# Reading a nanobody interface against a pyocin knob domain

The starting design was a 125-residue nanobody (VHH) that sat against its target mainly through CDR2 and CDR3. That target was a pyocin knob domain-containing protein from Collinsella stercoris, possibly a single domain of it.

Target: MKANEQKISLNDLTKTGLYTAFSPDNAPSEVKGSWVTVINIVLAGNVNFRSQILWSNNAAYGAYLRNCSSGSWSEWMRL

Starting nanobody: QVQLVESGGGSVQAGGSLRLSCAASGRTFSDSLMAWFRQAPGKERENVAVISPSGYRTYYAESVKGRFTISRDNAKNTVYLQMNSLKPEDTAVYYCAATDDGIYILTDPSDYPYWGQGTQVTVSS

Folding the sequences together gives this model.
Amino acid sequence: MKANEQKISLNDLTKTGLYTAFSPDNAPSEVKGSWVTVINIVLAGNVNFRSQILWSNNAAYGAYLRNCSSGSWSEWMRL
Amino acid sequence: QVQLVESGGGSVQAGGSLRLSCAASGRTFSDSLMAWFRQAPGKERENVAVISPSGYRTYYAESVKGRFTISRDNAKNTVYLQMNSLKPEDTAVYYCAATDDGIYILTDPSDYPYWGQGTQVTVSS
């Protein structure tokens, strides 16, 4: 299975960095079918504490924030 | 020192079930892809199942779909393989493997730098 042909899950972004993906799983439903940019931040090297900021390449949708705390993800909050 | 240790292997009659466990130590693998591979005598090692760091994404070899289930418990640094409806063709040494990379499902043994010692599964007719 080739890596660049796979749909990714935003829950699997385990390193701090900037990511782009087409219609990834666990994104806000409003951005399905679009390319998104995600800033993923792992706090203190602990994947149980992460923040994600996401926006679509389709400017109509704005930006979204969610946080993982103690292994549980919040809902996406539109910014 | 990093170790992956498989357990739960054994002998069972066709149609039976076994549950394999792979306990990791020496580092946390909650950021990693985990996988099960198997190798039958005279054959090359082949992927059986893969699970993403969060467990959200899984992959199964066609020969085991519907019969095997991979799961993980990141709090225990452990991955499991539930094997149901076992067939003689499932007889093999089963290996747990891990990568440093968790974004994509990877099925080639060369993608996995960490390996367990293996546990024998024997299915008799």

Residues are numbered sequentially along each chain, without an antibody numbering scheme. Every structure and binding outcome here was computed, not measured.

In CDR2, Ser52 and Ser54 hydrogen-bonded to the target's Asp12, and Arg57 to its Gln6 and Lys7. CDR3 lay against the target's Ala3, Gln6, Ile8, Leu13, Lys15 and Tyr19, while CDR1 touched its Thr14. Each round made swaps in the parent sequence, meaning the best design so far.

## Round 1: p.Tyr56Trp/p.Arg57Lys/p.Tyr59Arg/p.Ile105Tyr

These swaps left the nanobody a much weaker predicted binder, and they were dropped. All four original residues had touched the target, between its Met1 and Asn26. The variant could not be placed reliably, so no single swap could be blamed.

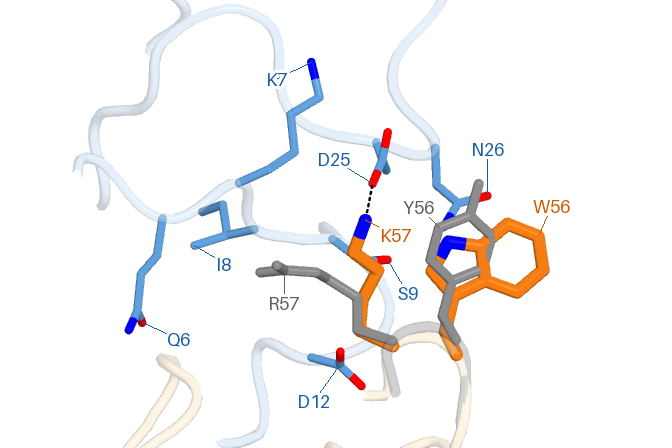
Close-up of p.Tyr56Trp/p.Arg57Lys near target Gln6, Lys7 and Asp25, with old side chains gray, new ones orange and target residues blue. In every panel, a dashed line is a polar contact in that particular model; the text counts only contacts that most of the models share.

## Round 2: p.Ser30Ala/p.Arg57Leu/p.Gly102Leu/p.Tyr104Trp

With these swaps in place, predicted binding was far weaker than for the parent sequence. No dependable pose emerged. Leucine could not make Arg57's side-chain hydrogen bonds, and replacing Gly102 may have crowded the target's Asp12.

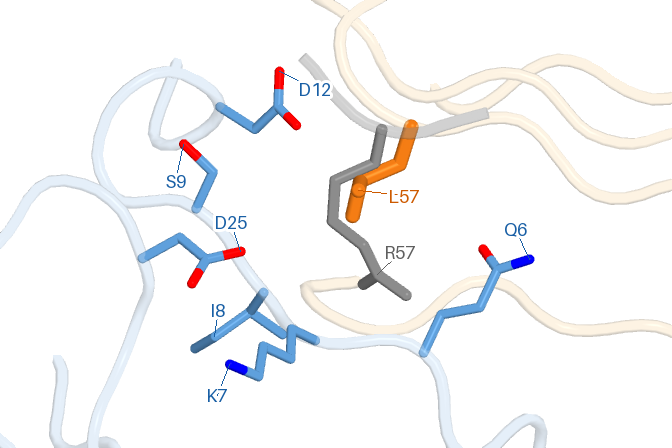
The p.Arg57Leu swap near target Gln6, Lys7 and Ser9.

## Round 3: p.Asp31Ile/p.Pro53Phe/p.Tyr56Glu

This variant was predicted to bind more strongly and became the parent sequence. Tyr56 had rested against the target's Ser9, Asp25 and Asn26, whereas Glu56 hydrogen-bonded to Ser9, Asn11 and Asn26, polar partners well suited to a carboxylate.

Phe53 kept proline's contact with target Thr14, reached Val47 and made a backbone hydrogen bond to Asp12. Ile31 gave up aspartate's hold on Thr14. The gain belonged to the three swaps together.

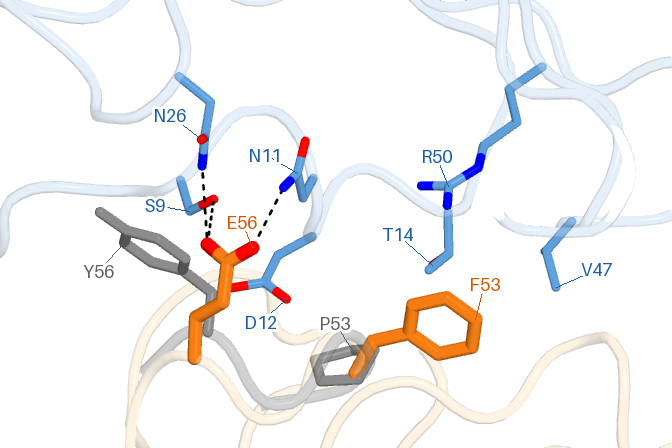
The p.Pro53Phe/p.Tyr56Glu swaps near target Ser9, Asn11, Asn26 and Val47.

## Round 4: p.Ser52Leu/p.Phe53Met/p.Glu56Thr/p.Arg57Gln

This combination made a far weaker binder in the prediction, with no trustworthy pose. It removed Ser52's hydroxyl, shortened residue 56 and neutralized Arg57, which in this parent sequence formed a salt bridge with the target's Asp25.

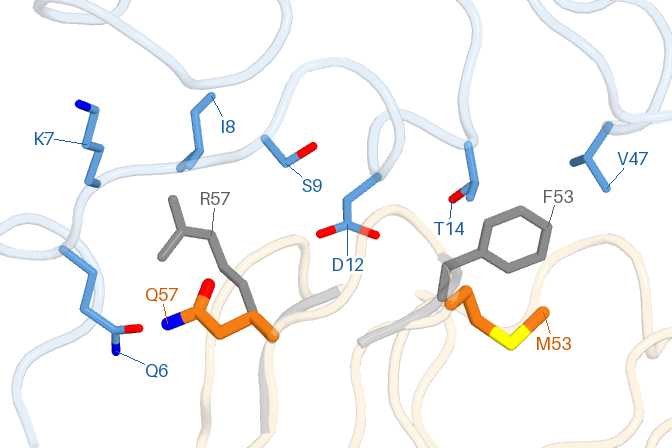
The p.Phe53Met/p.Arg57Gln swaps, laid onto the earlier pose, near target Lys7, Thr14 and Val47.

## Round 5: p.Ser52Val

With valine at 52, modelled binding was weaker than for the parent sequence. Serine had hydrogen-bonded to the target's Asp12, while valine merely pressed against it, probably depriving the carboxylate of a polar partner.

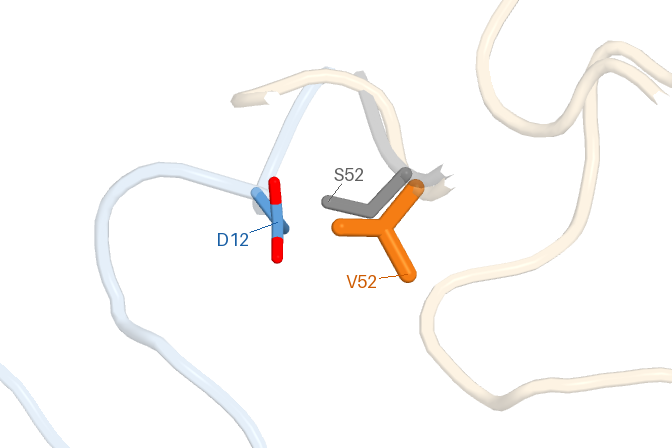
The p.Ser52Val swap beside target Asp12.

## Round 6: p.Arg57Asp/p.Asp101Gly/p.Leu106Phe

This variant was expected to bind much less strongly than the parent sequence. Asp57 replaced a salt bridge with a negative charge near the target's Asp12 and Asp25, a likely source of repulsion. Gly101 lost the salt bridge to target Lys15, although the binder's Asp100 took it over. Phe106 gained contact with target Ala3.

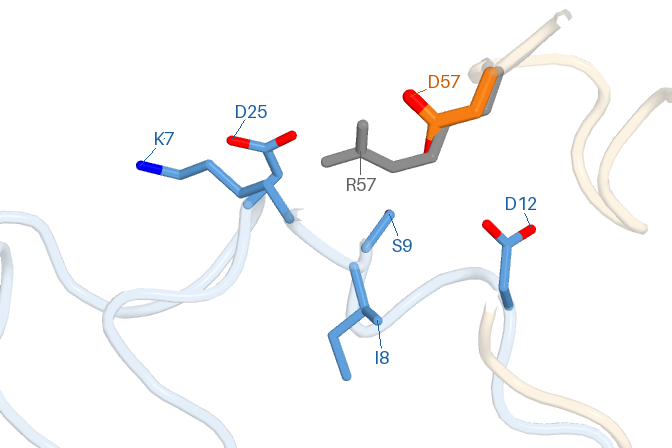
The p.Arg57Asp swap near target Asp12 and Asp25.

## Round 7: p.Arg57Lys

This swap left the nanobody a stronger predicted binder and was kept. Like arginine, lysine bonded to the target's Lys7 backbone and paired with Asp25, but it lay against Ile8 instead of Lys7. Its slimmer tip may have fitted better while preserving the charge. The same swap had been part of round 1, a reminder that a group's result says little about each member.

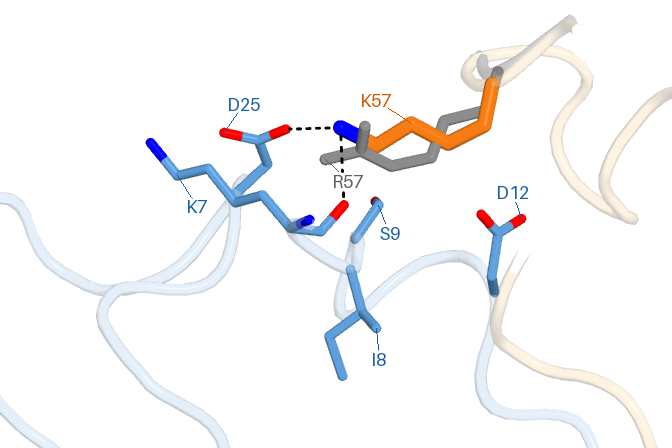
The p.Arg57Lys swap near target Lys7, Ile8 and Asp25.

## Round 8: p.Phe29Arg/p.Ser54Tyr/p.Gly55Tyr

With these swaps, computed binding fell far below that of the parent sequence, and the pose became uncertain. Ser54 had bonded to the target's Asp12, with Gly55 just grazing it, so two large rings probably lacked room. Phe29 had only brushed the target.

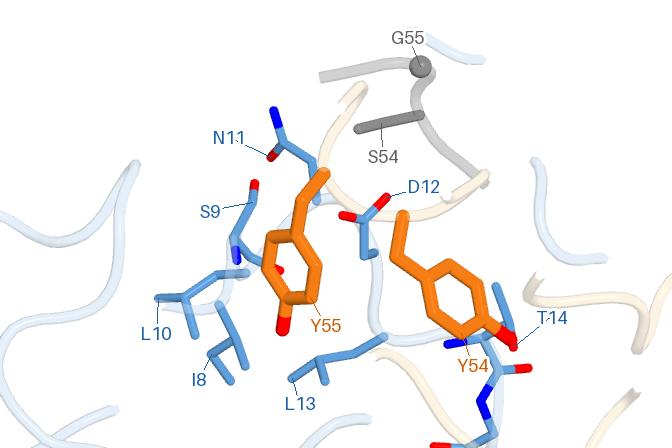
The p.Ser54Tyr/p.Gly55Tyr swaps, laid onto the earlier pose, near target Asn11 and Asp12.

## Round 9: p.Tyr104Val

The variant was predicted to bind about as strongly as the parent sequence, which stayed in place. Valine kept the CDR3 contacts with target Ala3 and Gln6 but lost Ile8, suggesting that the ring was dispensable.

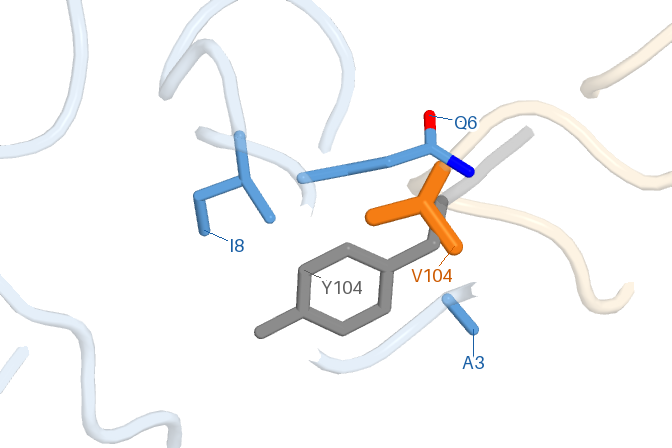
The p.Tyr104Val swap near target Ala3, Gln6 and Ile8.

## Round 10: p.Ser54Ala/p.Lys57Asp/p.Asp101Asn/p.Ile105Asn

These swaps produced a much weaker predicted binder that could not be positioned with confidence. They removed Ser54's hydroxyl and the charge pairing with target Asp25 and Lys15, and put a polar side chain where Ile105 had leaned on Gln6.

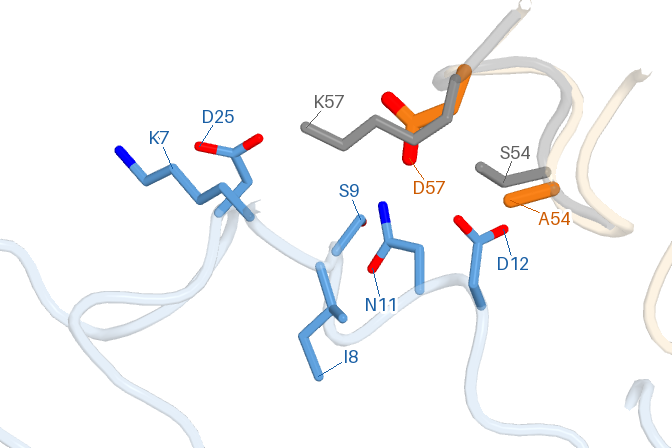
The p.Ser54Ala/p.Lys57Asp swaps, laid onto the earlier pose, near target Asp12 and Asp25.

## Round 11: p.Ser52Ile

With isoleucine at 52, predicted binding was far weaker than for the parent sequence, and no reliable pose remained. Like valine, it could not replace serine's hydrogen bond to target Asp12, and its extra bulk may explain the larger loss.

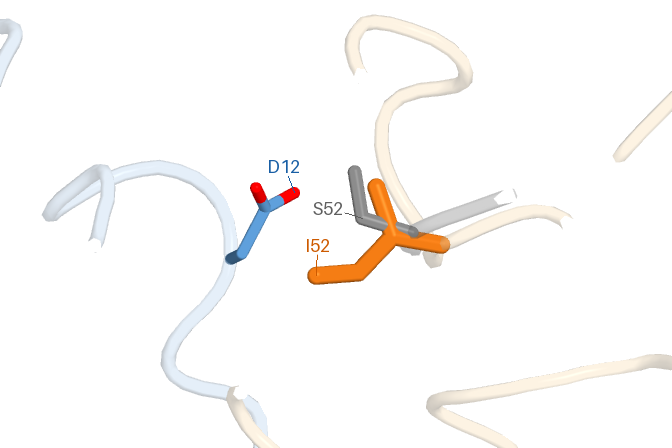
The p.Ser52Ile swap beside target Asp12.

## Round 12: p.Asp101Glu

This variant was modelled as binding about as well as the parent sequence and was not adopted. Both acids formed a salt bridge with the target's Lys15, whose flexible side chain presumably accommodated either length.

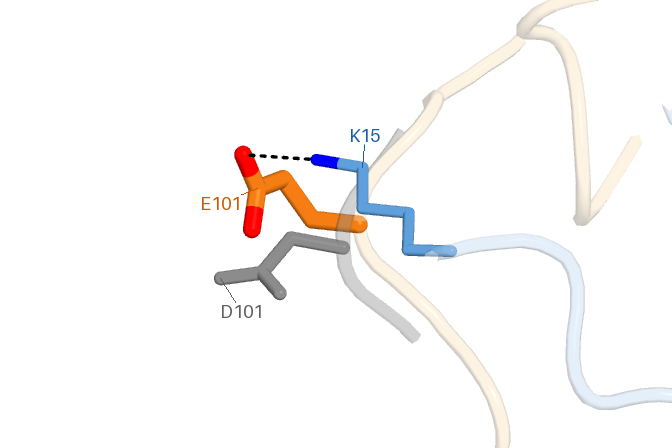
The p.Asp101Glu swap beside target Lys15.

## Round 13: p.Ser54Asn

This swap left a far weaker predicted binder with no settled pose. Serine had nestled against the target's Asn11 and bonded to Asp12 through both backbone and side chain. Asparagine is polar too, so size or geometry was the likely problem.

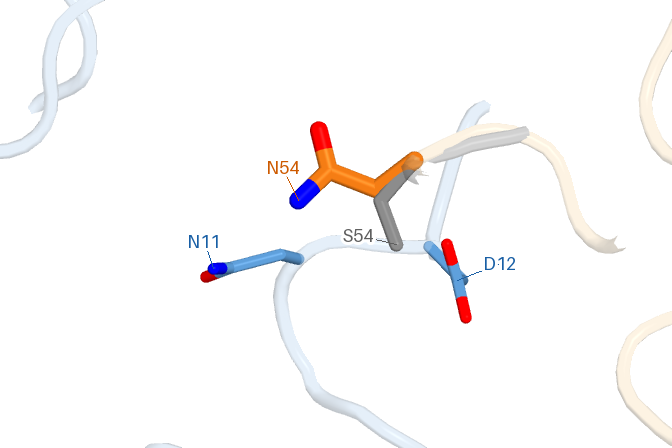
The p.Ser54Asn swap beside target Asn11 and Asp12.

## Round 14: p.Phe29Tyr/p.Ser52Arg/p.Phe53Gln/p.Lys57Ile

With these swaps, expected binding was much weaker than for the parent sequence. The pose was unresolved, but the variant lacked Ser52's hydroxyl, the Phe53 ring that covered target Thr14 and Val47, and the positive charge facing Asp25.

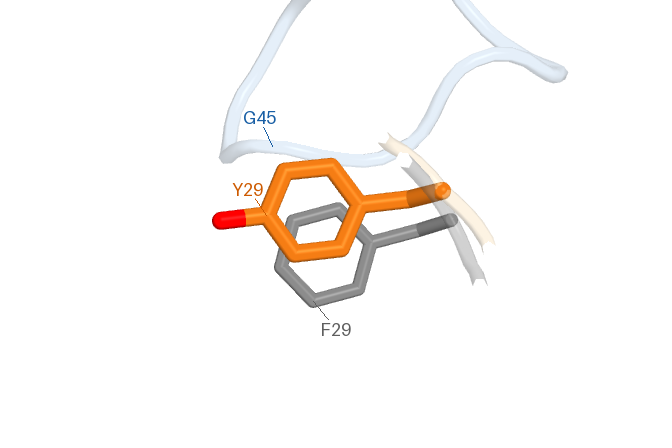
The p.Phe29Tyr swap, laid onto the earlier pose, near target Gly45.

## Round 15: p.Phe53Asn/p.Ser54Gly/p.Asp100Met/p.Tyr104Phe

The variant was predicted to bind far less strongly, again without a credible pose. Two CDR2 side chains around the target's Asp12 were lost together, though the CDR3 swaps, at positions facing its Lys15 and Gln6, could also have contributed.

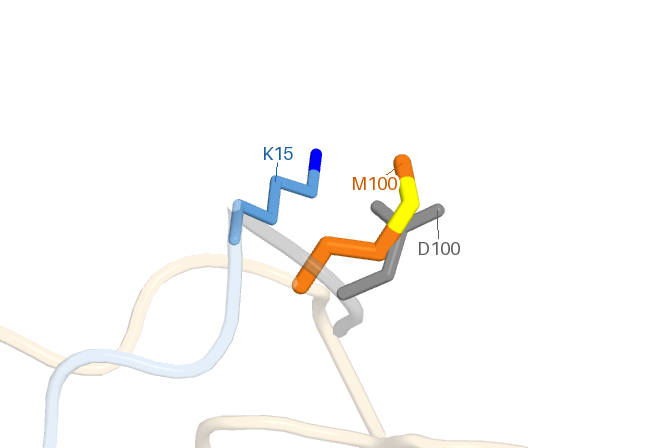
The p.Asp100Met swap, laid onto the earlier pose, near target Lys15.

## Round 16: p.Phe53Leu

This swap alone made the nanobody a much weaker predicted binder. Leucine still touched target Thr14 and Val47, but the backbone hydrogen bond to Asp12 vanished. The binder's Glu56 now lay near that like-charged aspartate, and Lys57 lost contact with target Ile8. The ring may have held CDR2 in register.

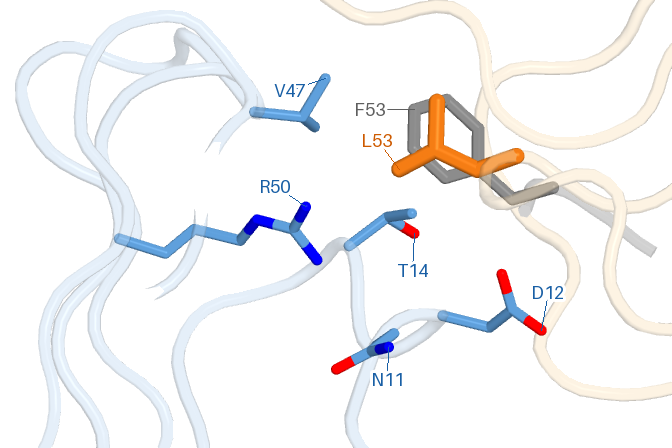
The p.Phe53Leu swap near target Asp12, Thr14 and Val47.

## Round 17: p.Ile31Thr/p.Phe53Pro/p.Glu56Tyr

With these swaps, computed binding was far weaker than for the parent sequence. Restoring the starting residues at 53 and 56 removed their hydrogen bonds to target Ser9, Asn11, Asp12 and Asn26, and CDR3 lost its bonds to Lys15. Thr31 picked up contacts with target Thr14 and Val47, apparently too little to compensate.

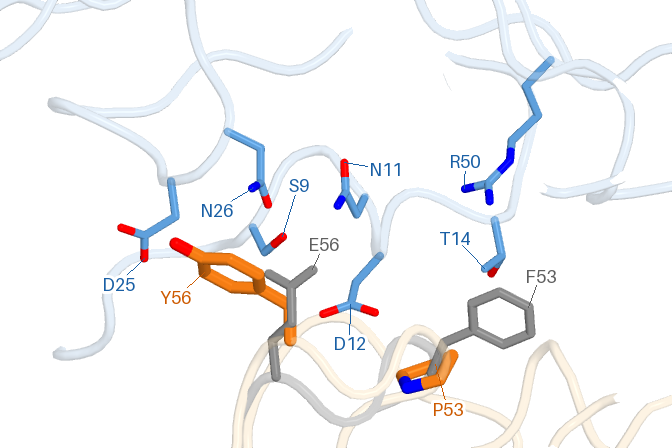
The p.Phe53Pro/p.Glu56Tyr swaps near target Ser9, Asn11, Asp12 and Asn26.

## Round 18: p.Ile31Thr/p.Ile103Tyr/p.Tyr104Val/p.Leu106Glu

This variant was predicted to bind more strongly and became the parent sequence. Tyr103 kept isoleucine's contacts with target Ile8, Leu13 and Tyr19 and added Asp12, perhaps filling that largely hydrophobic patch better. Val104 touched only Ala3, Glu106 skimmed the target's N-terminus, and Thr31 made no lasting contact.

The binder's Ser32 gained a hydrogen bond to target Thr14, while CDR3's polar bonds to Lys15 gave way to simple packing by Asp101. No swap could be credited alone.

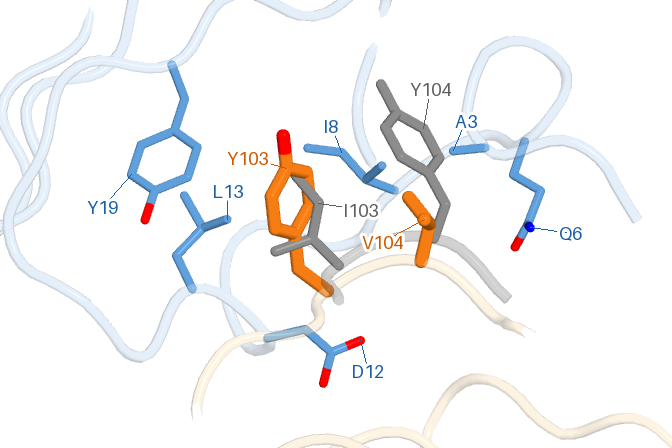
The p.Ile103Tyr/p.Tyr104Val swaps near target Ala3, Ile8, Leu13 and Tyr19.

## Round 19: p.Ser32Glu/p.Phe53Tyr/p.Tyr103His/p.Val104Leu

These swaps left a far weaker predicted binder and were discarded. His103 lost touch with target Asp12, yet Glu32 and Tyr53 preserved the old contacts, Leu104 reached Gln6 and Ile8, and the bonds to Lys15 returned. The contacts did not explain so large a drop.

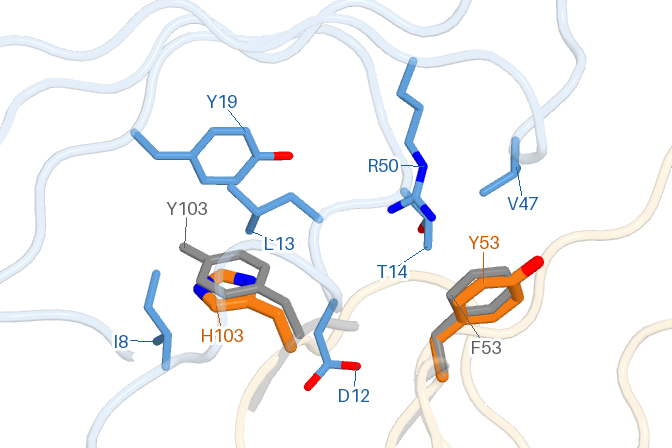
The p.Phe53Tyr/p.Tyr103His swaps near target Asp12, Thr14, Tyr19 and Val47.

## The final design and what the target wants

The best design came from round 18 and carried p.Asp31Thr/p.Pro53Phe/p.Tyr56Glu/p.Arg57Lys/p.Ile103Tyr/p.Tyr104Val/p.Leu106Glu. It had a confidently modelled interface and was predicted to bind far better than the start.

Final nanobody: QVQLVESGGGSVQAGGSLRLSCAASGRTFSTSLMAWFRQAPGKERENVAVISFSGEKTYYAESVKGRFTISRDNAKNTVYLQMNSLKPEDTAVYYCAATDDGYVIETDPSDYPYWGQGTQVTVSS

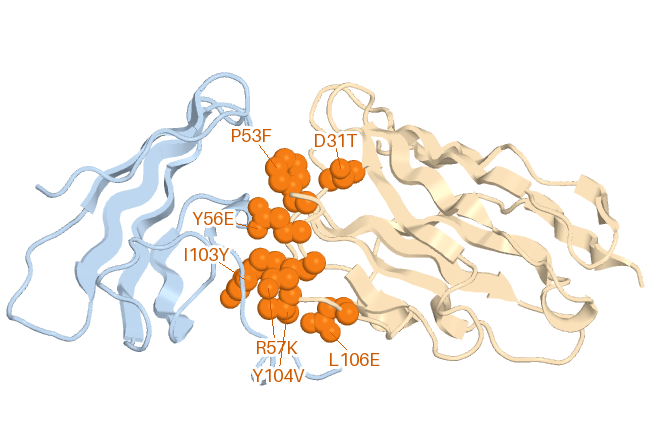
The final complex, with the target pale blue, the binder pale orange and side chains that differ from the start as orange spheres.

The predictions favored an interface centered on CDR2: small serines at 52 and 54 bonding to the target's Asp12, phenylalanine at 53 over Thr14 and Val47, and lysine at 57 beside Asp25. Glutamate at 56, among target Ser9, Asn11 and Asn26, and tyrosine at 103, on Ile8, Leu13 and Tyr19, were also favored, though neither was tested alone.

Around that core, the binder's Ser32, Tyr59 and Ile105 held target Thr14, Met1 and Gln6, respectively. Position 104 accepted valine or tyrosine, and 101 accepted either acid.

The predictions argued against larger side chains at 52 or 54, against trading the ring at 53 for leucine and, on the evidence of combined swaps, against negative charge at 57.